# Designing a minibinder for aspartate 1-decarboxylase

This site on bacterial aspartate 1-decarboxylase mixes nonpolar side chains with acidic groups and exposed loop backbone. A binder has to cover the greasy parts while compensating any polar groups it shields from water. All structures and binding effects here are computed, and none has been tested by experiment.

Target sequence: MRLVERLKSKIHMARVTEARLDYIGSIAIDEELLDAVGIEPGEMVHVWVMDNGERFQTYVVPAPPGSGEIAVYGAAAHRAQKGHRLIIAATCWTDEWIEPRMVLVNEKNQIVQYLPFQAQAIPVELS

Starting binder, 83 residues: SRKAFFQIVAEYFLKNYGDKLSPETRKLLKDFIKKVKAGELTYEEKYEEYLEIQGAIFKDLAEGKSIEEIQEFEDKAHAALSQ

The two are predicted to dock like this:
């Protein structure tokens, strides 16, 4: 059996609602978004910050569903600020093909589109 | 389940760092765990109390520490809580 790291989840263009240094490192994400893309609380996620090119990894805390909250806590708050746009991705190691679950969100972190998996040419709409 | 996440994290810190936490922070953790187990908090209340407790934990464990010491402790917590 040969395991391959595959993209399983992505939240595209999420807006940081709070960034604070004085907490244990984590990212709090509106649970509706976690449910939509299949991220479990406590999973490690990769975060790319569109506005400055920074990257970090941290674990997920579930914020209240429907809150629109995307909060960056701890040392990662040196890399992201309120209003920054994020790509948040989770992977898994599997020997089976999976279809990744991906969403595009608006500036209030509400889902506007479920994105199909494609190797190319997925339009990115900015709201 | 997702309902168990806040309890699991709170129990992790109490178990693994309880002897390094202030009496006030230990009481916050114990009271929080009790309320969560009893179903006394709404989701929003759990989340808000969790954040307050995380701030208290950070103050107790990170205040006066070097950046390297804080990073080491966070790396351990991340690895343990990601399982």

Of the binder positions discussed, 2–20 lie in helix 1, 29 in helix 2, 43–62 in helix 3 and 67–82 in helix 4. Target residues are labelled as such; all others are the binder's. Each design is made from and compared with the baseline, the best design so far.

## 1. R2K, A62L

R2 forms salt bridges with target E31 and D35 and hydrogen-bonds to the target I39 backbone. A62 has no stable contact. Do these mutations reduce binding?

Prediction: No, they increase it greatly, and this becomes the baseline. K2 keeps both salt bridges without the backbone bond, L62 grazes target I24, and E74 gains a hydrogen bond to the target A75 backbone. These modest changes do not explain so large a gain.

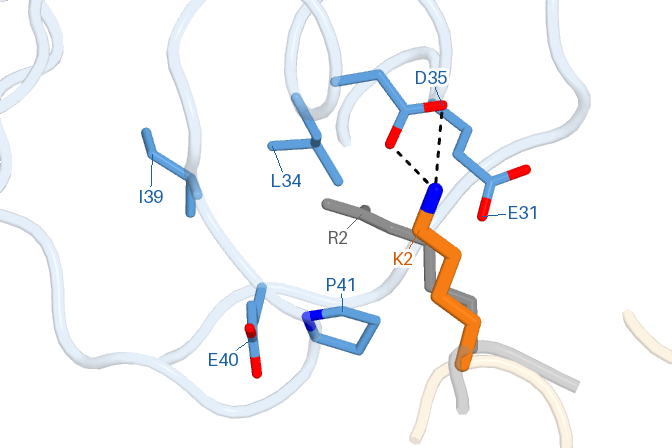
R2K near target E31, D35 and I39, with the old side chain gray, the new one orange and target residues blue. In every panel, a dashed line is a polar contact in that particular model; some don't hold up in repeat predictions, and the text doesn't count them.

## 2. Y43L, Y47K, F58M, L81T

Y43 and Y47 cover target P62–P64, F58 lies along target L21–I24, and L81 meets target Y59. Do these mutations leave binding unchanged?

Prediction: No, binding goes down sharply. K47 forms a salt bridge with target E69, but all four positions lose packing, which the new charge pair probably cannot repay.

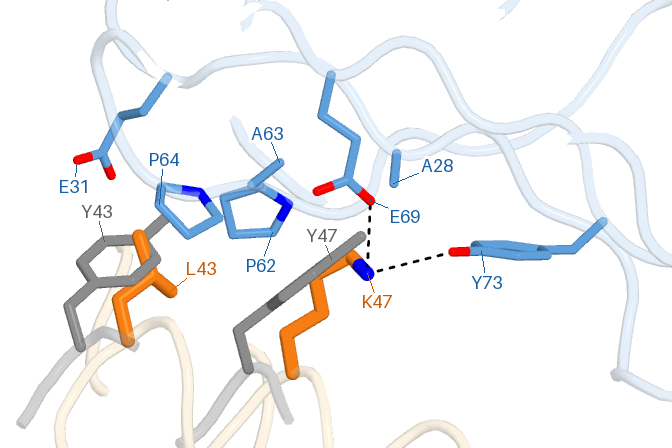
Y47K and Y43L beside target P62, P64 and E69.

## 3. F58L, H78M

F58 covers target L21–I24. Binder H78 touches target M44, T58 and Y59 and hydrogen-bonds to the target G25 backbone. What does this pair do to binding?

Prediction: It impairs binding severely. L58 reaches only target D22 and Y23, and M78 only target Y59. Thinning two patches at once is the likely cost.

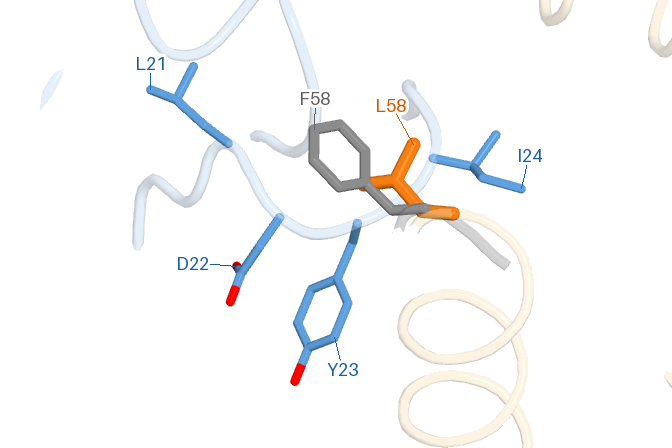
F58L against target L21–I24.

## 4. F6V, Y47M

F6 rests on target P62. Y47 spans target A28 and V61–P64 and hydrogen-bonds to target E69. Claim: this variant binds better than the baseline. Agree or disagree?

Prediction: Disagree; it binds worse. V6 loses contact, M47 keeps only target P62, and K2 loses its salt bridges. The replacements seem unable to fill the space the rings leave.

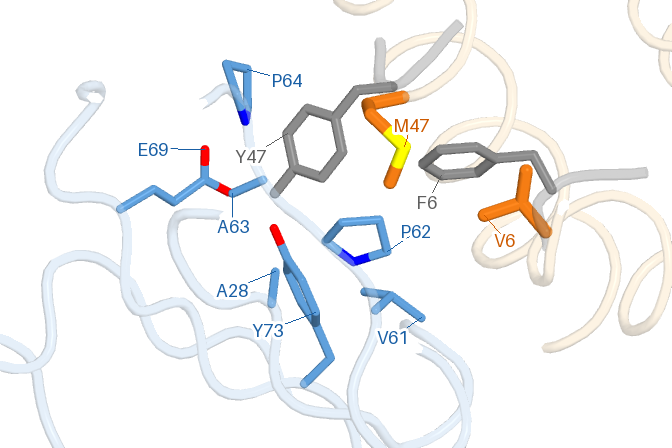
Y47M and F6V around target V61, P62 and E69.

## 5. F5K, Y47Q, Y50F

F5 sits against target P41, G42, V61 and P62. Y47 and Y50 also touch target V61. Is this variant a stronger binder than the baseline?

Prediction: No, much weaker. Its placement on the target is too uncertain to assign contacts. Putting polar side chains in place of two rings plausibly undermines the nonpolar packing.

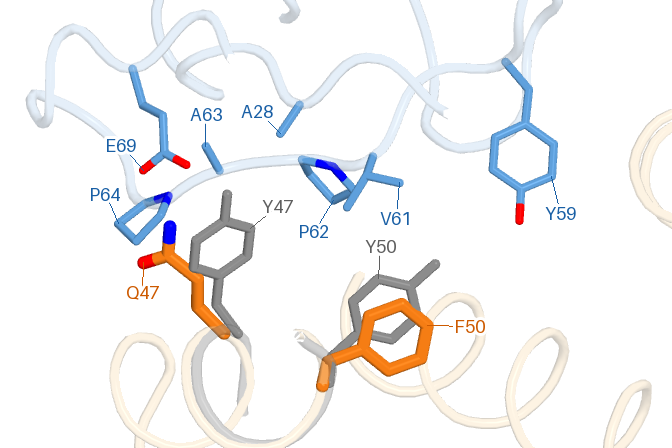
Y47Q and Y50F near target V61 and E69, with the variant laid onto the earlier design's pose.

## 6. K2R, E74Q

K2 pairs with target E31 and D35, while E74 hydrogen-bonds to the backbone of target G25 and A75. Is complex formation favoured or disfavoured by these mutations?

Prediction: Strongly disfavoured. R2 regains its bond to target I39, but Q74 loses the one to target A75, and F58 leaves target I24. A carboxylate may suit these backbone groups better than an amide, though arginine could share the blame.

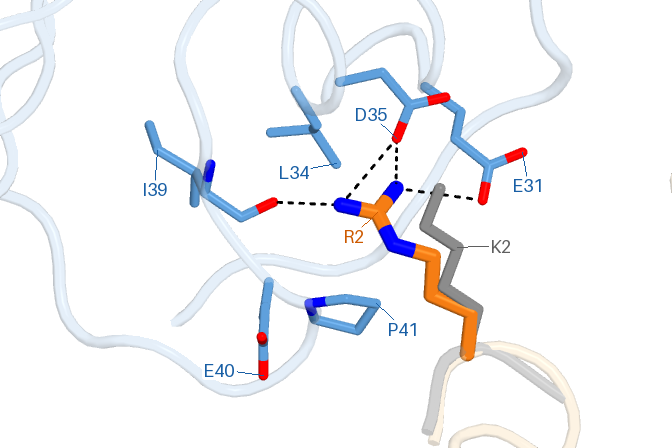
K2R beside target E31, D35 and I39.

## 7. F13R, Y50L, F73Y

F13 and F73 both touch target I24, and Y50 meets target V61. Do these mutations reduce binding?

Prediction: Yes, they reduce it. R13 keeps target I24 and hydrogen-bonds to target Y59, but L50 only skims target V61, and binder Y73 and F58 lose target I24. The lost packing probably outweighs the added bond.

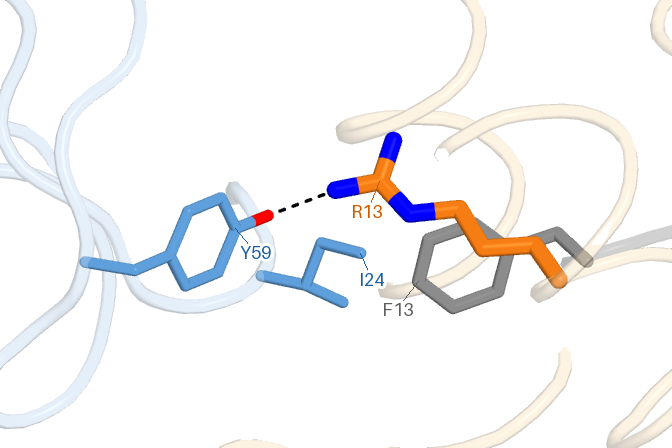
F13R with target I24 and Y59.

## 8. K20Q, Y43M, F58H

K20 has no lasting contact. Y43 touches target E31 and P62–P65, with one backbone hydrogen bond, and F58 covers target L21–I24. Do these mutations leave binding unchanged?

Prediction: No, binding goes up, and all three enter the baseline. M43 lies on target P62–P64, H58 meets target D22 and Y23, and Y47 gains a hydrogen bond to target Y73. That bond may help, but the narrower contacts at 43 and 58 offer no clear explanation.

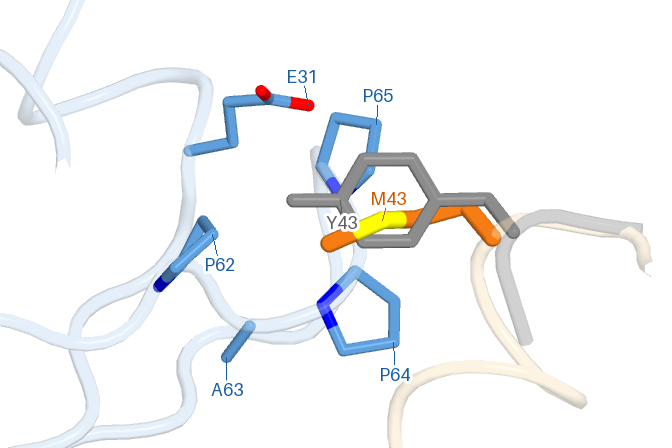
Y43M alongside target E31 and P62–P65.

## 9. F5M, M43R, I67E

F5 contacts target P41, G42, V61 and P62; M43 covers target P62–P64; I67 touches target H78. What do these mutations do to binding?

Prediction: They impair it. R43 forms a salt bridge with target E31 and E67 hydrogen-bonds to target H78, but M5 and R43 give up target V61–P64. The polar links appear to be a poor exchange for that nonpolar stretch.

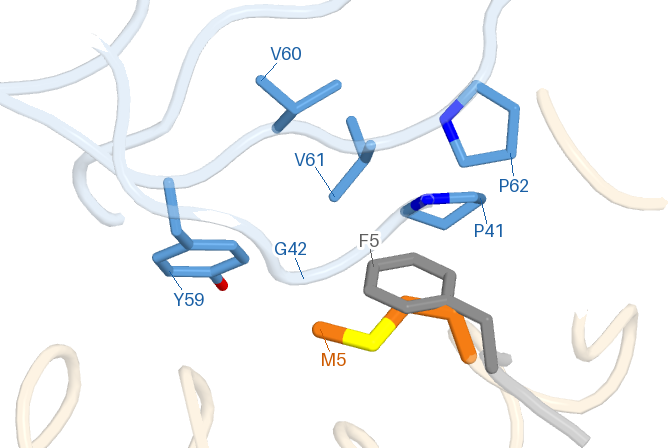
F5M among target P41, Y59, V61 and P62.

## 10. F5M, Y47W, H58F

F5 reaches target V61 and P62, Y47 hydrogen-bonds to target E69 and Y73, and H58 touches target D22 and Y23. Claim: this variant binds better than the baseline. Agree or disagree?

Prediction: Disagree; it binds far worse. F58 spreads over target L21–I24 again, but W47 makes neither hydrogen bond, and M5 trades target V61 and P62 for Y59. The missing ring at 5 and the extra bulk at 47 are both plausible causes.

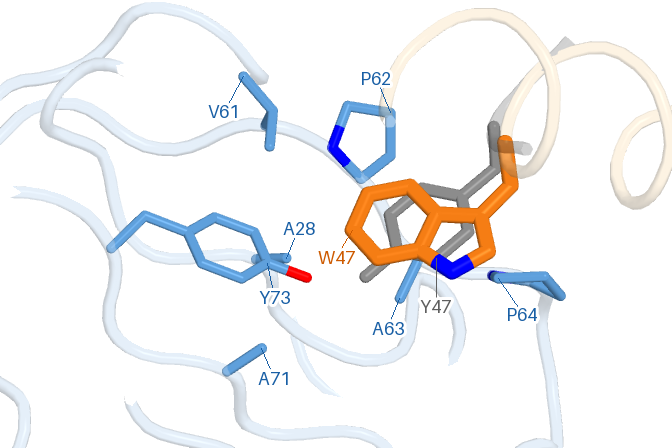
Y47W near target A28, P64 and Y73.

## 11. K2H, Y47P, I57T, I70K

K2 pairs with target D35, and Y47 lies against target A28, A63, P64 and E69. I57 meets target I24, while I70 brushes target A75. Is this variant a stronger binder than the baseline?

Prediction: No, far weaker. H2 hydrogen-bonds to target E31 but forms no salt bridge, T57 retains target I24, and P47 and K70 make no stable contact. Proline may also distort helix 3, since M43 loses packing too.

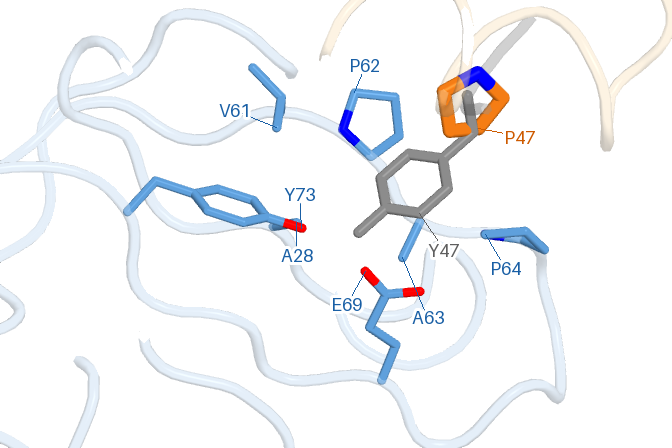
Y47P facing target A28, P64 and E69.

## 12. Y47N, I67S, F73I

Y47 bonds to target E69 and Y73, I67 rests on target H78, and F73 touches target I24. Is complex formation favoured or disfavoured by these mutations?

Prediction: Heavily disfavoured. N47 keeps only target A63 and P64, S67 and I73 disengage, and helix 4 loses hydrogen bonds to the target backbone. The smaller side chains probably cannot span the gaps.

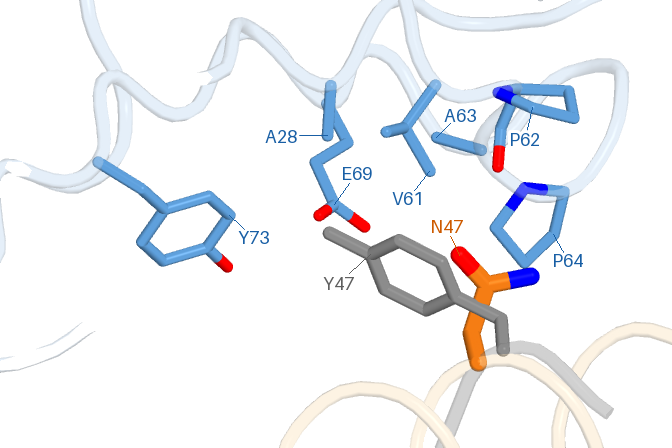
Y47N with target A63, P64, E69 and Y73.

## 13. Y47F, I67L

Y47 lies on target A28, A63 and P64 and bonds to target E69 and Y73. I67 contacts target H78. Do these mutations reduce binding?

Prediction: No, binding roughly holds, and the baseline is retained. F47 loses the hydrogen bonds but adds target V61 and P62, while L67 keeps target H78. This suggests that the ring at 47 matters more than its hydroxyl.

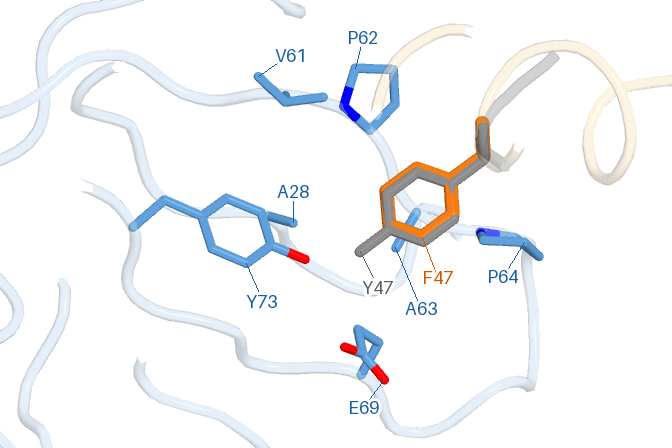
Y47F beside target V61, P62, E69 and Y73.

## 14. K2R, M43Y

K2 contacts target D35 and P41, and M43 covers target P62–P64. Does restoring both starting residues leave binding unchanged?

Prediction: No, binding goes down. R2 forms salt bridges with target E31, D35 and E40, and Y43 bonds to the target P62 backbone, while Y47 loses its bond to target Y73. With contacts richer overall, the decline has no obvious explanation.

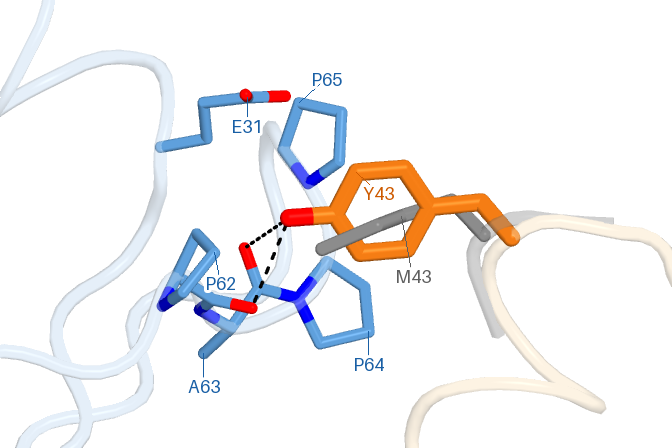
M43Y next to target E31 and P62–P65.

## 15. F5S, Q54Y, F73M

F5 covers target P41, G42, V61 and P62. Q54 touches target Y23 and, like F73, target I24. What do these mutations do to binding?

Prediction: They impair it greatly. S5 keeps only target P41, Y54 loses target Y23, and M73 scarcely reaches target I24. Reduced coverage of both patches is the likely reason.

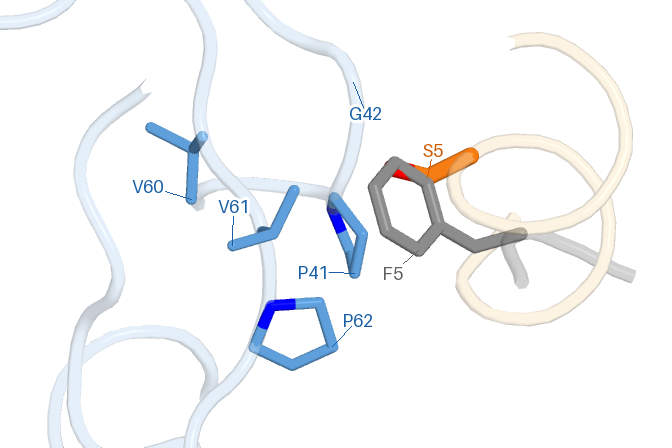
F5S near target P41, G42, V61 and P62.

## 16. K2R, Y47H, L51K

K2 pairs with target D35, Y47 bonds to target E69 and Y73, and L51 lies against target Y23 and Y73. Claim: this variant binds better than the baseline. Agree or disagree?

Prediction: Disagree; it binds worse. R2 and K51 add salt bridges to target E31 and E18, respectively, and H47 bonds to target P62 and E69. However, neither H47 nor K51 engages target Y73, and the new polar contacts may not repay the cost of shedding water.

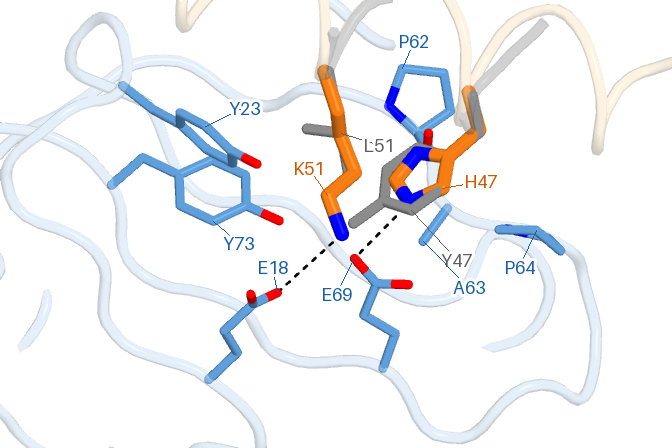
Y47H and L51K among target E18, Y23, E69 and Y73.

## 17. L29A, E72A, A77V, H78A

L29 and E72 make no persistent contact, and A77 grazes target Y59. Binder H78 touches target M44 and Y59 and hydrogen-bonds to target G25 and T58. Is this variant a stronger binder than the baseline?

Prediction: Yes, stronger, and it becomes the baseline. A78 keeps target M44 and Y59 without the hydrogen bonds, and V77 remains marginal. F5 gains target Y59 and F6 gains target V61, although F73 leaves target I24. A smaller residue at 78 may let the binder settle better, but no mutation is tested alone.

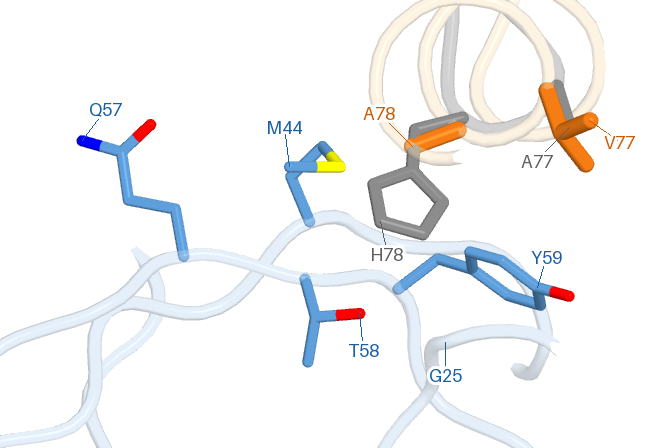
H78A and A77V beside target G25, M44, T58 and Y59.

## 18. F5G, Y47F, A78D

F5 covers target P41, G42, Y59, V61 and P62; Y47 bonds to target E69 and Y73; A78 meets target M44 and Y59. Is complex formation favoured or disfavoured by these mutations?

Prediction: Strongly disfavoured. G5 makes only faint contact, F47 lacks the hydrogen bonds, and D78 loses target Y59. Since design 13 tolerates Y47F, the likelier causes are the lost ring at 5 and a charge beside target M44.

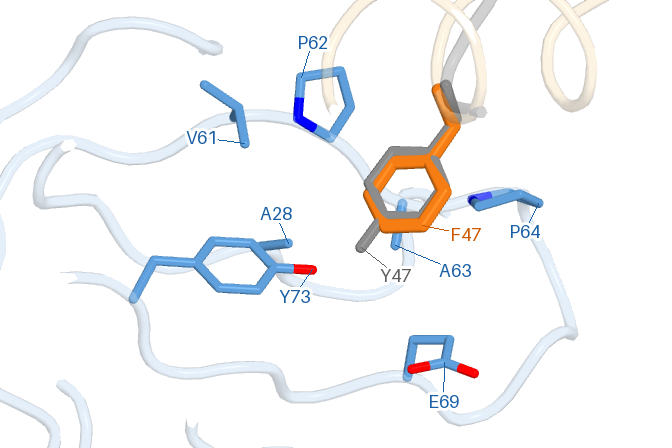
Y47F against target A28, A63, P64 and E69.

## What the target asks of a binder

Design 17 is the overall best and is predicted to bind far better than the start. It carries R2K, K20Q, L29A, Y43M, F58H, A62L, E72A, A77V and H78A.

Final sequence: SKKAFFQIVAEYFLKNYGDQLSPETRKLAKDFIKKVKAGELTMEEKYEEYLEIQGAIHKDLLEGKSIEEIQAFEDKVAAALSQ

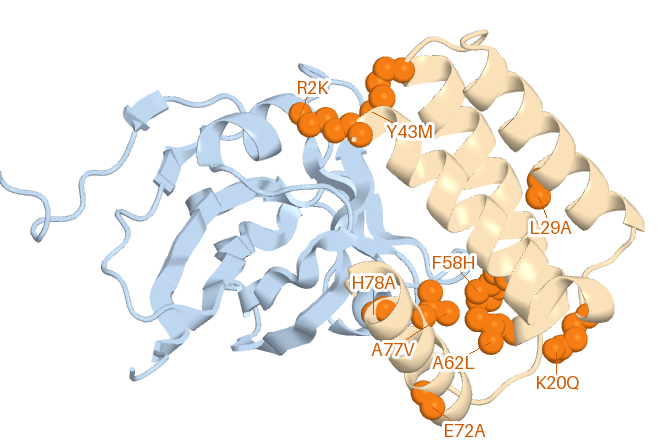
The final complex, with the target pale blue, the binder pale orange and side chains that differ from the start as orange spheres.

Because the mutations come in groups, preferences at single positions are inferences. The predictions most consistently favour phenylalanine at 5 and tyrosine or phenylalanine at 47, flanking target V61–P64 with support from F6, M43 and Y50. They also favour keeping target Y23 and I24 covered, here by F13, L51, Q54, I57 and H58.

Around these patches, the favoured designs have lysine at 2 facing target E31 and D35, glutamate at 74 bonding to the target backbone, and a small nonpolar residue at 78 against target M44 and Y59. The predictions argue against removing the rings at 5 and 47, placing proline in helix 3, or giving up nonpolar packing for extra salt bridges and hydrogen bonds.